# Fitting an antibody to an HxlR family regulator

Tryptophans and leucines offer greasy surfaces, while arginines carry charges that are costly to bury. A binder must accommodate both at this site on an HxlR family DNA-binding transcriptional regulator from Actinomycetes.

Target sequence: MKVRTRLTHCAVEAAMQVVTGKWKVHILWALSPRPRRFGELRRLLPGVSEKVLIDQLRELMTDEIVHRDSQPGPVPHVEYSLTARGAALNEALRPLGAWGREHL

Starting antibody Fv: VH: EVQLVESGGGLVQPGRSLRLSCTTSGFTFSKSTMSWFRQAPGKGLEWVGFIQNKEFASTAEYAAFVKGRFTISRDDSRSIAYLQMTSLKPEDTAVYYCSRSKSFGGGPDYWGQGTLVTVSS VL: DILMTQTPLSLSVTPGQPASISCKSSQSLPLGFGKSGLYWYLQKPGQSPQLLIYEASNRFSGVPERFSGSGSGTDFTLKIRRVEAEDVGVYYCMQYSELTMTFGQGTKVEIK

Modelled complex:
Amino acid sequence: MKVRTRLTHCAVEAAMQVVTGKWKVHILWALSPRPRRFGELRRLLPGVSEKVLIDQLRELMTDEIVHRDSQPGPVPHVEYSLTARGAALNEALRPLGAWGREHL
Amino acid sequence: EVQLVESGGGLVQPGRSLRLSCTTSGFTFSKSTMSWFRQAPGKGLEWVGFIQNKEFASTAEYAAFVKGRFTISRDDSRSIAYLQMTSLKPEDTAVYYCSRSKSFGGGPDYWGQGTLVTVSS
Amino acid sequence: DILMTQTPLSLSVTPGQPASISCKSSQSLPLGFGKSGLYWYLQKPGQSPQLLIYEASNRFSGVPERFSGSGSGTDFTLKIRRVEAEDVGVYYCMQYSELTMTFGQGTKVEIK
Repeated sequence: MKVRTRLTHCAVEAAMQVVTGKWKVHILWALSPRPRRFGELRRLLPGVSEKVLIDQLRELMTDEIVHRDSQPGPVPHVEYSLTARGAALNEALRPLGAWGREHL
Repeated sequence: EVQLVESGGGLVQPGRSLRLSCTTSGFTFSKSTMSWFRQAPGKGLEWVGFIQNKEFASTAEYAAFVKGRFTISRDDSRSIAYLQMTSLKPEDTAVYYCSRSKSFGGGPDYWGQGTLVTVSS
Repeated sequence: DILMTQTPLSLSVTPGQPASISCKSSQSLPLGFGKSGLYWYLQKPGQSPQLLIYEASNRFSGVPERFSGSGSGTDFTLKIRRVEAEDVGVYYCMQYSELTMTFGQGTKVEIK
């Protein structure tokens, strides 16, 4: 059994670290209804640069929140979508969004 | 108290220009999306356009009928939104309303009382 | 272009009776986080519009409990459990699901 030297931290803090970043919650919002191509995400999130969006998506994919699906062909079809883990995270965020609308 | 007050309406000849102002108070204007709507006499509500806050590059979207004739802008230091209308037509005759959305992606909640624009020879 | 169709266009109601207004969209109105981009407004005579229901089913602050919204996909309903004299006016549904906003034609509610 591997004994880790990890710091103990609150499960809420760990969950918040997954969505930390200027655009990550907005990306989750945009992907909640359906998968999107990169260009659609840029259009829905005006003001995000191409580089920033790529970087934020990459971090979300590393955390297994977002999946990138690439279908081969003469014109590649690339879509981003929520994983099951990402969909569960979105459901966990829903009451927090309701709280924010009510109190902020 | 959230307040929105439209001004700048009046009688104007076809082909001329007019700028409407939406003066606001009682909320954080810089975090809000600002929308313009209109209502021709005896008719229903129609969306004109909106402008996002600075976090989303103050990007504006417009209804198809605008076709480049109107421009929405904002002055965050004064908490004022503007609707610049050019090439006005008789069919642009309406009461114009501004409204705010509290945050990105939120729908309009509070509305001003409107200002009448009449486009007539 | 998302079309919004309201029925009925006019409604005459005895005070204390229920009222129901239907709004159909030409396509679904998904928002992020499982919400629907459907809004209900009331415009009382001589007044500007006021928000009643946001995101299909949530009452806005200060809106009486007799108002309720429901629906999903393309079919949405506003209900007034017991209509009061102050509820007269024109009711509009509006969609805002991505980049544009579109209103229904309005439903005029009168007391009889």

All structures and binding effects here are model predictions, not experimental findings. Binder residues are marked VH or VL and numbered sequentially along each chain; unmarked residues belong to the target. Each trial modifies the incumbent, the best design so far, and is judged against it.

## The CDR3 loops and the helix bearing Arg101

Trial 1. Does VH Lys102Met with VL Leu99Asp favour binding or disfavour it?

Result: Disfavours it, the model predicts. VH Lys102 hydrogen-bonds to the backbone of Arg101 and Leu104, while VL Leu99 grazes Arg43. Methionine's side chain cannot donate such bonds, a possible cause, though the variant has no reliable pose to inspect.

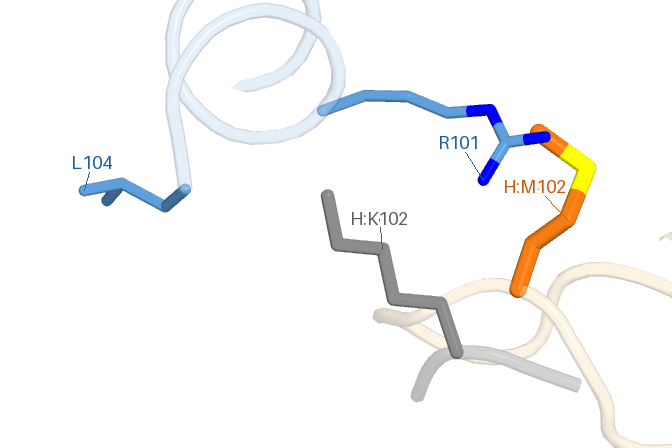
VH Lys102Met overlaid on the incumbent's pose near Arg101 and Leu104, with old side chains gray, new ones orange and target residues blue. The close-ups each come from a single predicted structure, whose polar contacts are dashed; the discussion ignores those that don't recur across predictions.

Trial 2. Do VL Lys35Phe and Asn58Tyr make this binder stickier?

Result: Yes, predicted stickier, and this becomes the incumbent. VL Lys35 only brushes Arg94, whereas phenylalanine packs against Arg94 and Arg101. VL Tyr58 adds light contact with both and with Ala98. Aromatic rings can lie along arginines, and removing lysine may ease repulsion.

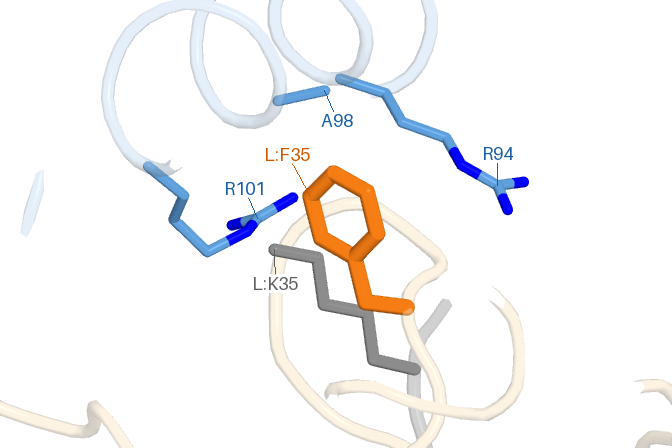
VL Lys35Phe with Arg94, Ala98 and Arg101.

Trial 3. Is a variant with VH Thr33Val and Lys102Leu plus VL Phe35Asn and Glu98Asp likely to gain or lose affinity?

Result: It is predicted to lose affinity. VH Leu102 gives up the bond to Leu104, and VL Asp98 loses glutamate's salt bridges to Arg34 and Arg36. VL Asn35 hydrogen-bonds to Arg94 but leaves Arg101. VH position 33 stays out of contact.

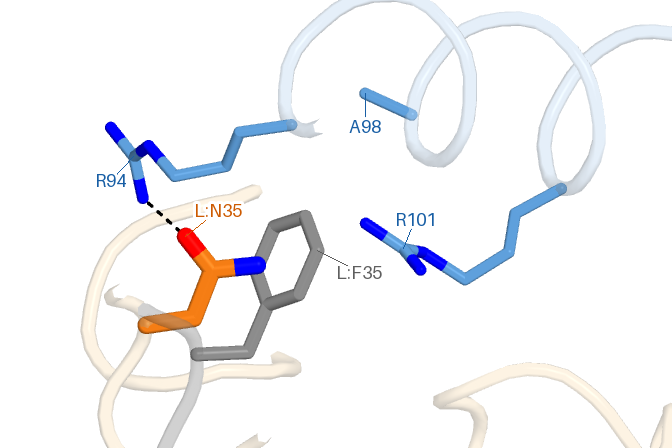
VL Phe35Asn with Arg94, Ala98 and Arg101.

## The rim of the site and its arginines

Trial 4. How do VH Ala57Arg and VL Gly32Glu affect complex formation?

Result: It is predicted to be strongly disfavoured. VH Ala57 skims Pro46 and Gly47, and VL Gly32 skims Trp29 and Ser32. Long, charged replacements may not fit there, but no dependable pose emerges.

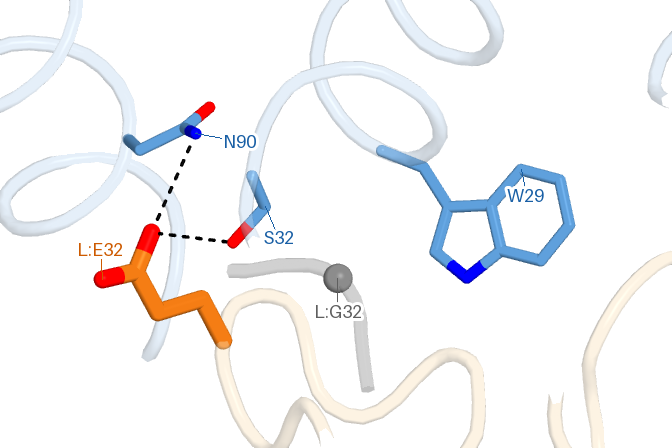
VL Gly32Glu with Trp29, Ser32 and Asn90.

Trial 5. Do VH Gly107Asp and VL Gly32Ala and Glu98Asp favour binding or disfavour it?

Result: They favour it in the model and are kept. The pose shifts. Where glycine made no steady contact, VH Asp107 forms a salt bridge with Arg101, and VH Asp109 joins it. VL Ala32 now packs on Trp29. Unlike in trial 3, VL Asp98 keeps both salt bridges, despite nearby Glu40, so its behaviour apparently depends on context.

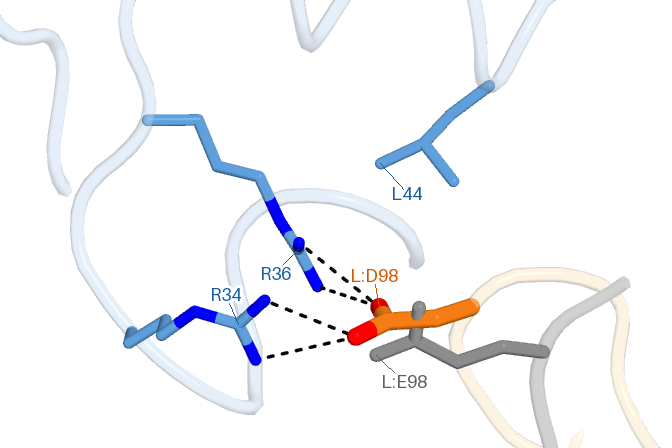
VL Glu98Asp with Arg34, Arg36 and Leu44.

Trial 6. Do VH Lys31Arg, Ala57Gly and Asp107Gly make the binder stickier?

Result: No, it is predicted to be far less sticky. No trustworthy pose remains. VH Lys31 and Ala57 have little or no target contact, making removal of the VH Asp107 bridge to Arg101 the leading suspect.

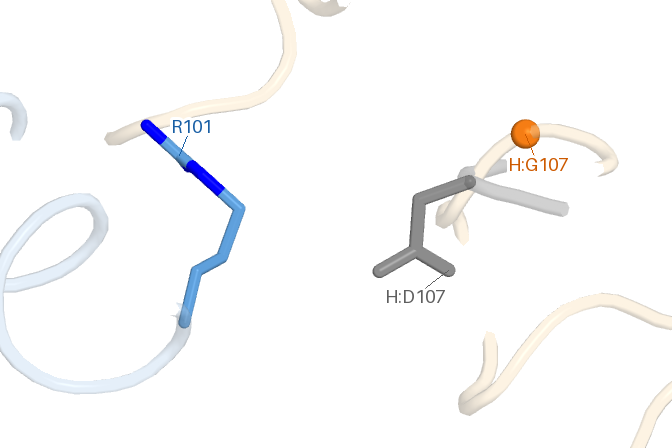
VH Asp107Gly with Arg101.

Trial 7. Is affinity likely to rise or fall with VH Gly105Pro and VL Phe60Leu, Tyr96Ile and Met101Ile?

Result: It is predicted to rise, giving a new incumbent. The contacts offer little explanation. VL Ile96 loses tyrosine's packing on Trp29, VL position 60 still grazes Arg101, and the other two make no steady contact. The effect may be indirect: proline can stiffen a loop, and VL Phe33 moves onto Trp29, Gly97 and Ala98.

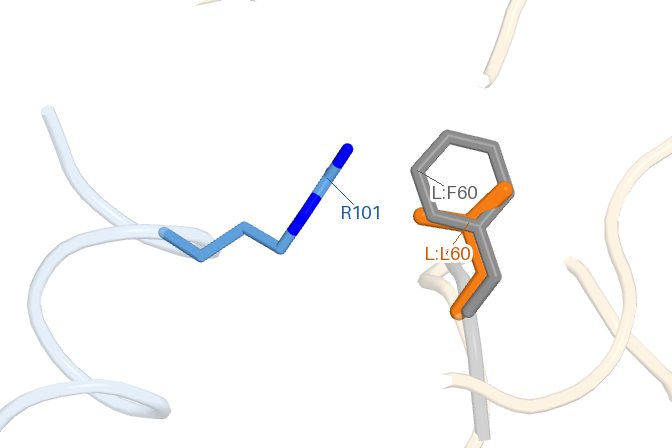
VL Phe60Leu with Arg101.

## The surface around Trp29

Trial 8. What happens to complex formation with VH Phe104Met and VL Phe35Asn, Glu55Asp and Tyr58Lys?

Result: It is predicted to be disfavoured. VL Phe35 by now rests on His26, Trp29, Ala30 and Leu45, and asparagine loses them all. VH Met104 keeps His26 but drops Pro46, while VL Lys58 still meets Ala98. A new salt bridge from VL Asp55 to Arg94 apparently cannot repay the lost packing.

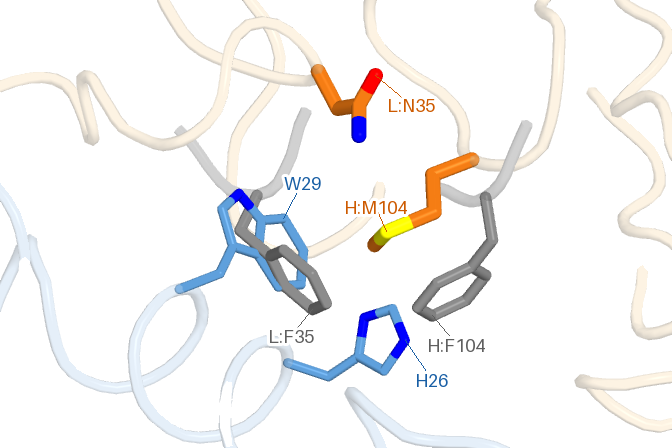
VL Phe35Asn and VH Phe104Met with His26 and Trp29, the old binder overlaid on the new pose.

Trial 9. Do VH Glu55Pro and VL Phe35Tyr and Tyr54Val favour binding or disfavour it?

Result: They are expected to disfavour it. VH Pro55 forfeits a salt bridge to Lys22. VL Tyr35 retains only Trp29, perhaps because its hydroxyl suits this largely nonpolar patch poorly. VL Val54 still packs on Arg101, but the VH Asp109 bridge disappears.

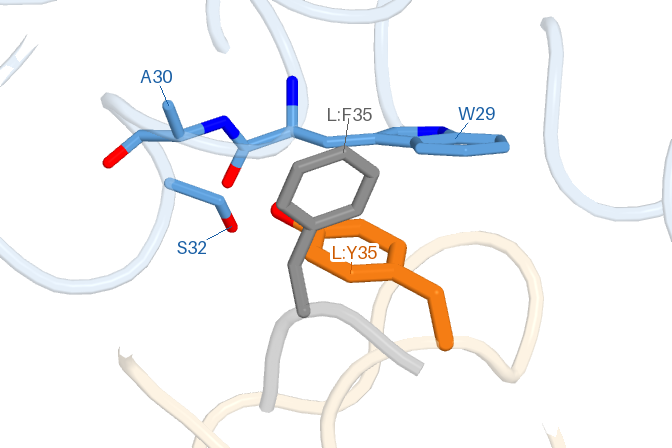
VL Phe35Tyr with Trp29, Ala30 and Ser32, the old binder overlaid on the new pose.

Trial 10. Do VH Thr33Val and Gln52Arg with VL Leu31Phe and Phe35Asn make the binder stickier?

Result: No, much less sticky by prediction. VL Asn35 keeps Trp29 and bonds to Ser32 but abandons the ring's other partners, and VL Ala32 and Phe33 slip off Trp29. These losses seem to outweigh VH Arg52 reaching Pro46. VL position 31 keeps Arg94, and VH position 33 remains uninvolved.

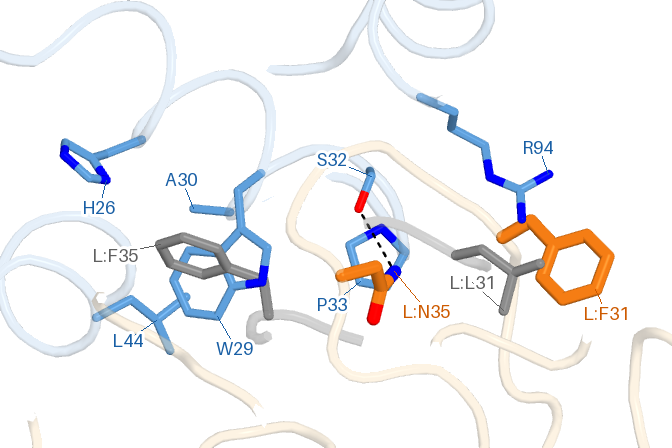
VL Phe35Asn and Leu31Phe with His26, Trp29, Ala30, Ser32 and Arg94.

Trial 11. Is a variant with VH Phe104Asn and Asp109Pro plus VL Pro30Gln likely to gain or lose affinity?

Result: A large loss is predicted, with no convincing pose. The substitutions remove a ring from His26 and Pro46, an acid from Arg101, and a proline from Ser32 and Pro33, respectively. Any could matter.

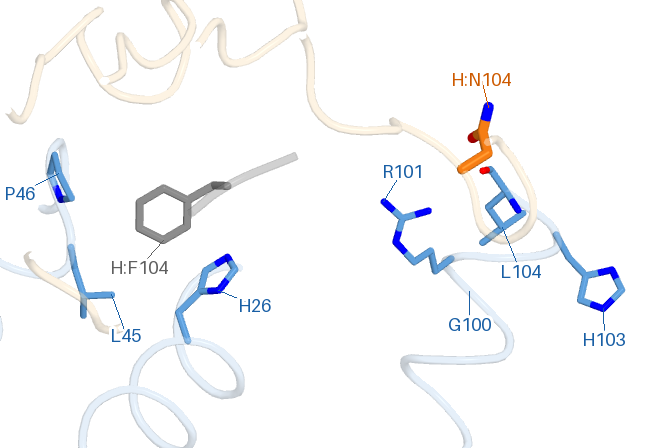
VH Phe104Asn overlaid on the incumbent's pose near His26, Leu45 and Pro46.

Trial 12. How does complex formation respond to VL Ala32Gly, Phe33Tyr, Phe35Leu and Tyr54Phe?

Result: It is predicted to be disfavoured. VL Gly32 loses Trp29, VL Tyr33 loses Ala98, and VL Leu35 holds only Trp29 and Ala30. VL Phe54 adds Ala98 to its Arg101 contact, but even these modest changes appear to thin the packing overall.

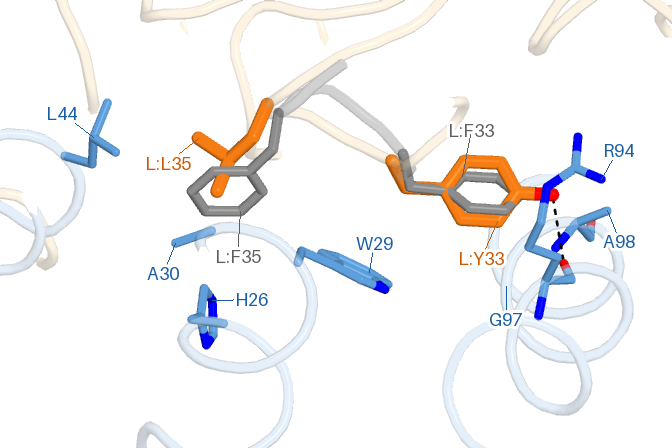
VL Phe33Tyr and Phe35Leu with His26, Trp29, Ala30, Arg94 and Ala98.

## Where CDR-H3 and the VL loops meet the target

Trial 13. Do VH Phe104Leu and Asp109Leu with VL Leu31Pro favour binding or disfavour it?

Result: They strongly disfavour it in the model. VH Leu104 merely brushes His26 and Trp29, VH Leu109 loses the Arg101 bridge, and VL Pro31 loosens contact with Arg94. Hydrophobicity seems a poor replacement for shape and charge here.

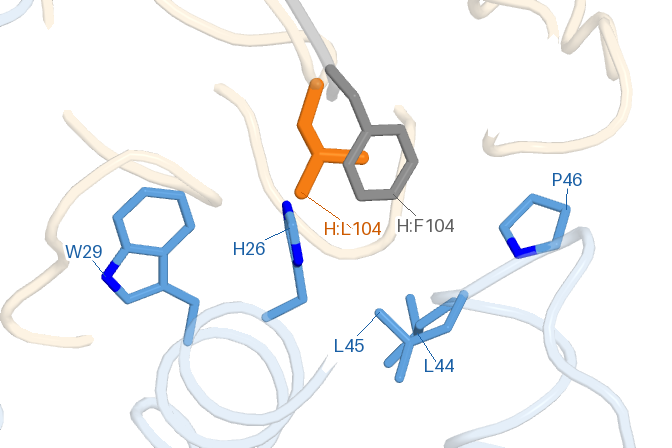
VH Phe104Leu with His26, Trp29 and Pro46.

Trial 14. Do VH Asp107Gly and VL Ala32Gly and Asp98Ile make the binder stickier?

Result: No, the prediction is far less sticky, without a reliable pose. The acids that pair with Arg101, Arg34 and Arg36 are gone, as is the methyl on Trp29. Lost charge pairing is a plausible cause.

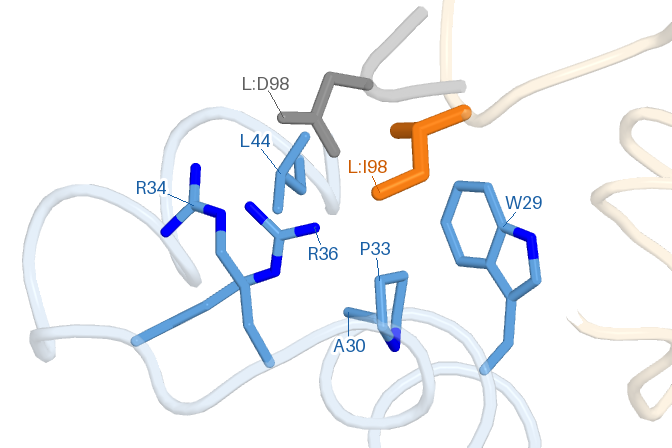
VL Asp98Ile with Arg34, Arg36 and Leu44.

Trial 15. Is affinity likely to rise or fall with VL Phe35Ile and Tyr54Leu?

Result: It is predicted to fall. VL Leu54 preserves packing on Arg101, but VL Ile35 keeps only Trp29. A branched side chain probably cannot span the surface that the flat ring covers.

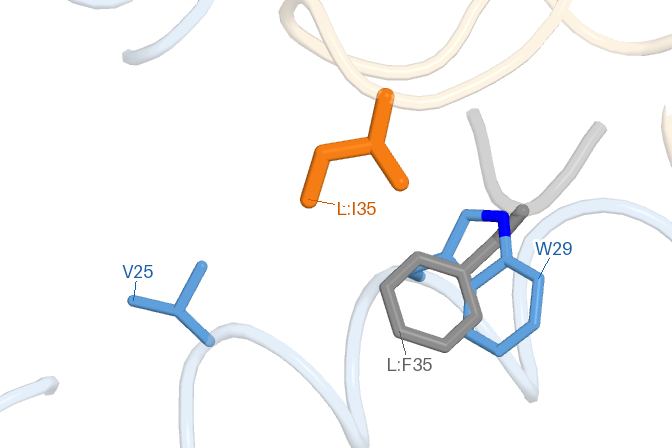
VL Phe35Ile with Val25 and Trp29, the old binder overlaid on the new pose.

## The loops bearing Pro33 and Pro46, and their neighbours

Trial 16. What do VH Gln52Trp and Gly106Leu with VL Ser97Leu do to complex formation?

Result: It is predicted to be favoured, and all three are kept. None of the old residues has steady target contact. Now VH Trp52 packs on Pro46 and VL Leu97 on Pro33, while VH Leu106 makes no lasting contact. Covering the nonpolar proline rings plausibly helps.

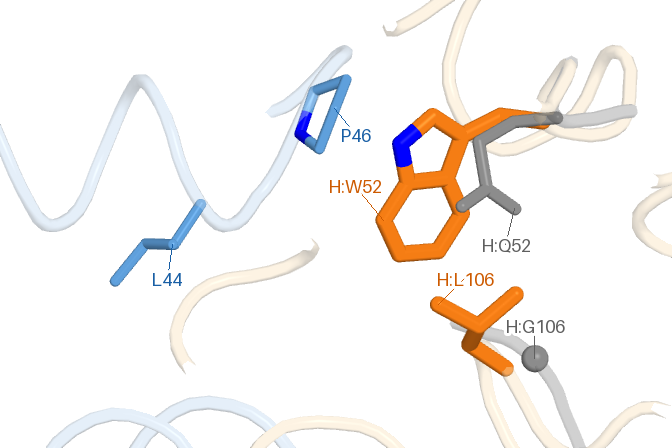
VH Gln52Trp and Gly106Leu with Leu44 and Pro46.

Trial 17. Do VH Ser103Gly and Asp107Leu with VL Tyr58Gln favour binding or disfavour it?

Result: They are predicted to disfavour it heavily. VH Gly103 loses serine's contact with Arg101, and VH Leu107 touches that arginine without pairing its charge. VL Gln58 leaves Arg94 and Ala98. Together these changes likely loosen the grip on that helix.

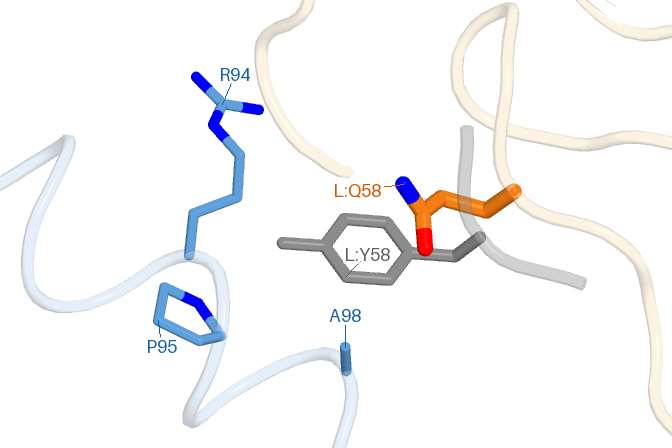
VL Tyr58Gln with Arg94, Pro95 and Ala98.

Trial 18. Do VH Asp107Glu and VL Leu99Asn make the binder stickier?

Result: No, less sticky in the model. VH Glu107 keeps the Arg101 bridge, while VL Asn99 trades packing on Leu44 for a bond to its backbone. VL Phe35 also leaves Leu44, and VH Phe104 leaves Gly97 and Arg101, so reduced packing may be responsible.

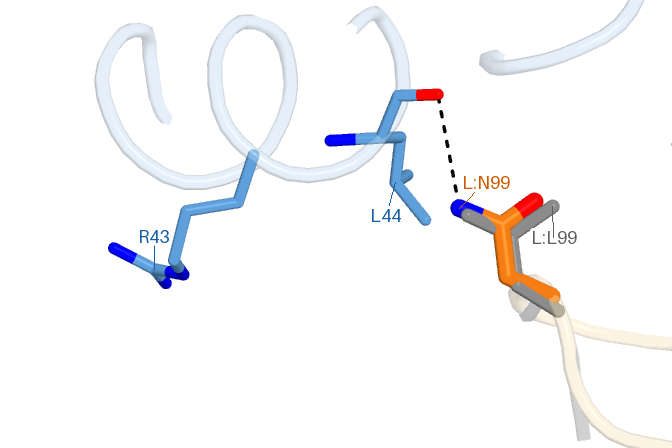
VL Leu99Asn with Arg43 and Leu44.

## What the target wants

The best design comes from trial 16 and also carries the substitutions of trials 2, 5 and 7. It has a confidently modelled interface and is predicted to bind far better than the start.

Final sequence: VH: EVQLVESGGGLVQPGRSLRLSCTTSGFTFSKSTMSWFRQAPGKGLEWVGFIWNKEFASTAEYAAFVKGRFTISRDDSRSIAYLQMTSLKPEDTAVYYCSRSKSFPLDPDYWGQGTLVTVSS VL: DILMTQTPLSLSVTPGQPASISCKSSQSLPLAFGFSGLYWYLQKPGQSPQLLIYEASYRLSGVPERFSGSGSGTDFTLKIRRVEAEDVGVYYCMQILDLTITFGQGTKVEIK

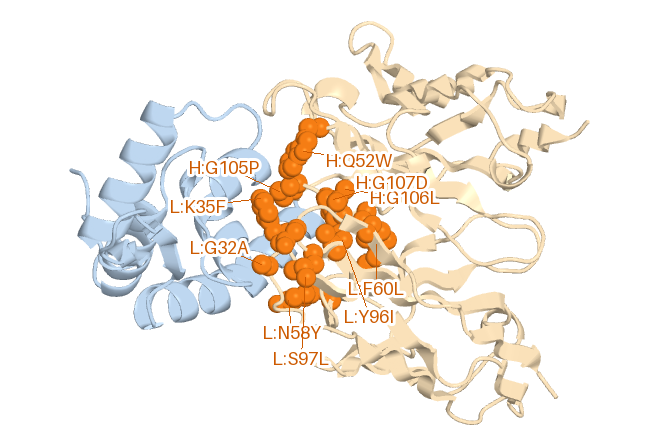
The final complex, target pale blue and binder pale orange, with side chains that differ from the start as orange spheres.

Every trial combines substitutions, so individual preferences are inferences. The predictions favour nonpolar packing around Trp29, with phenylalanines at VL 33, VL 35 and VH 104 and a small alanine at VL 32. VH Trp52 and Phe56 cover Pro46, VL Leu97 covers Pro33, VL Leu99 meets Leu44, and VL Tyr58 lies against Arg94 and Ala98.

They also favour acids facing the target's positive charges: VH Asp107 and Asp109 at Arg101, VL Asp98 at Arg34 and Arg36, and VH Glu55 at Lys22. VH Lys102 supplies hydrogen bonds to the target backbone.

The predictions argue against neutralising those acids, replacing the phenylalanines even with similar residues, or giving up broad packing for an isolated polar bond.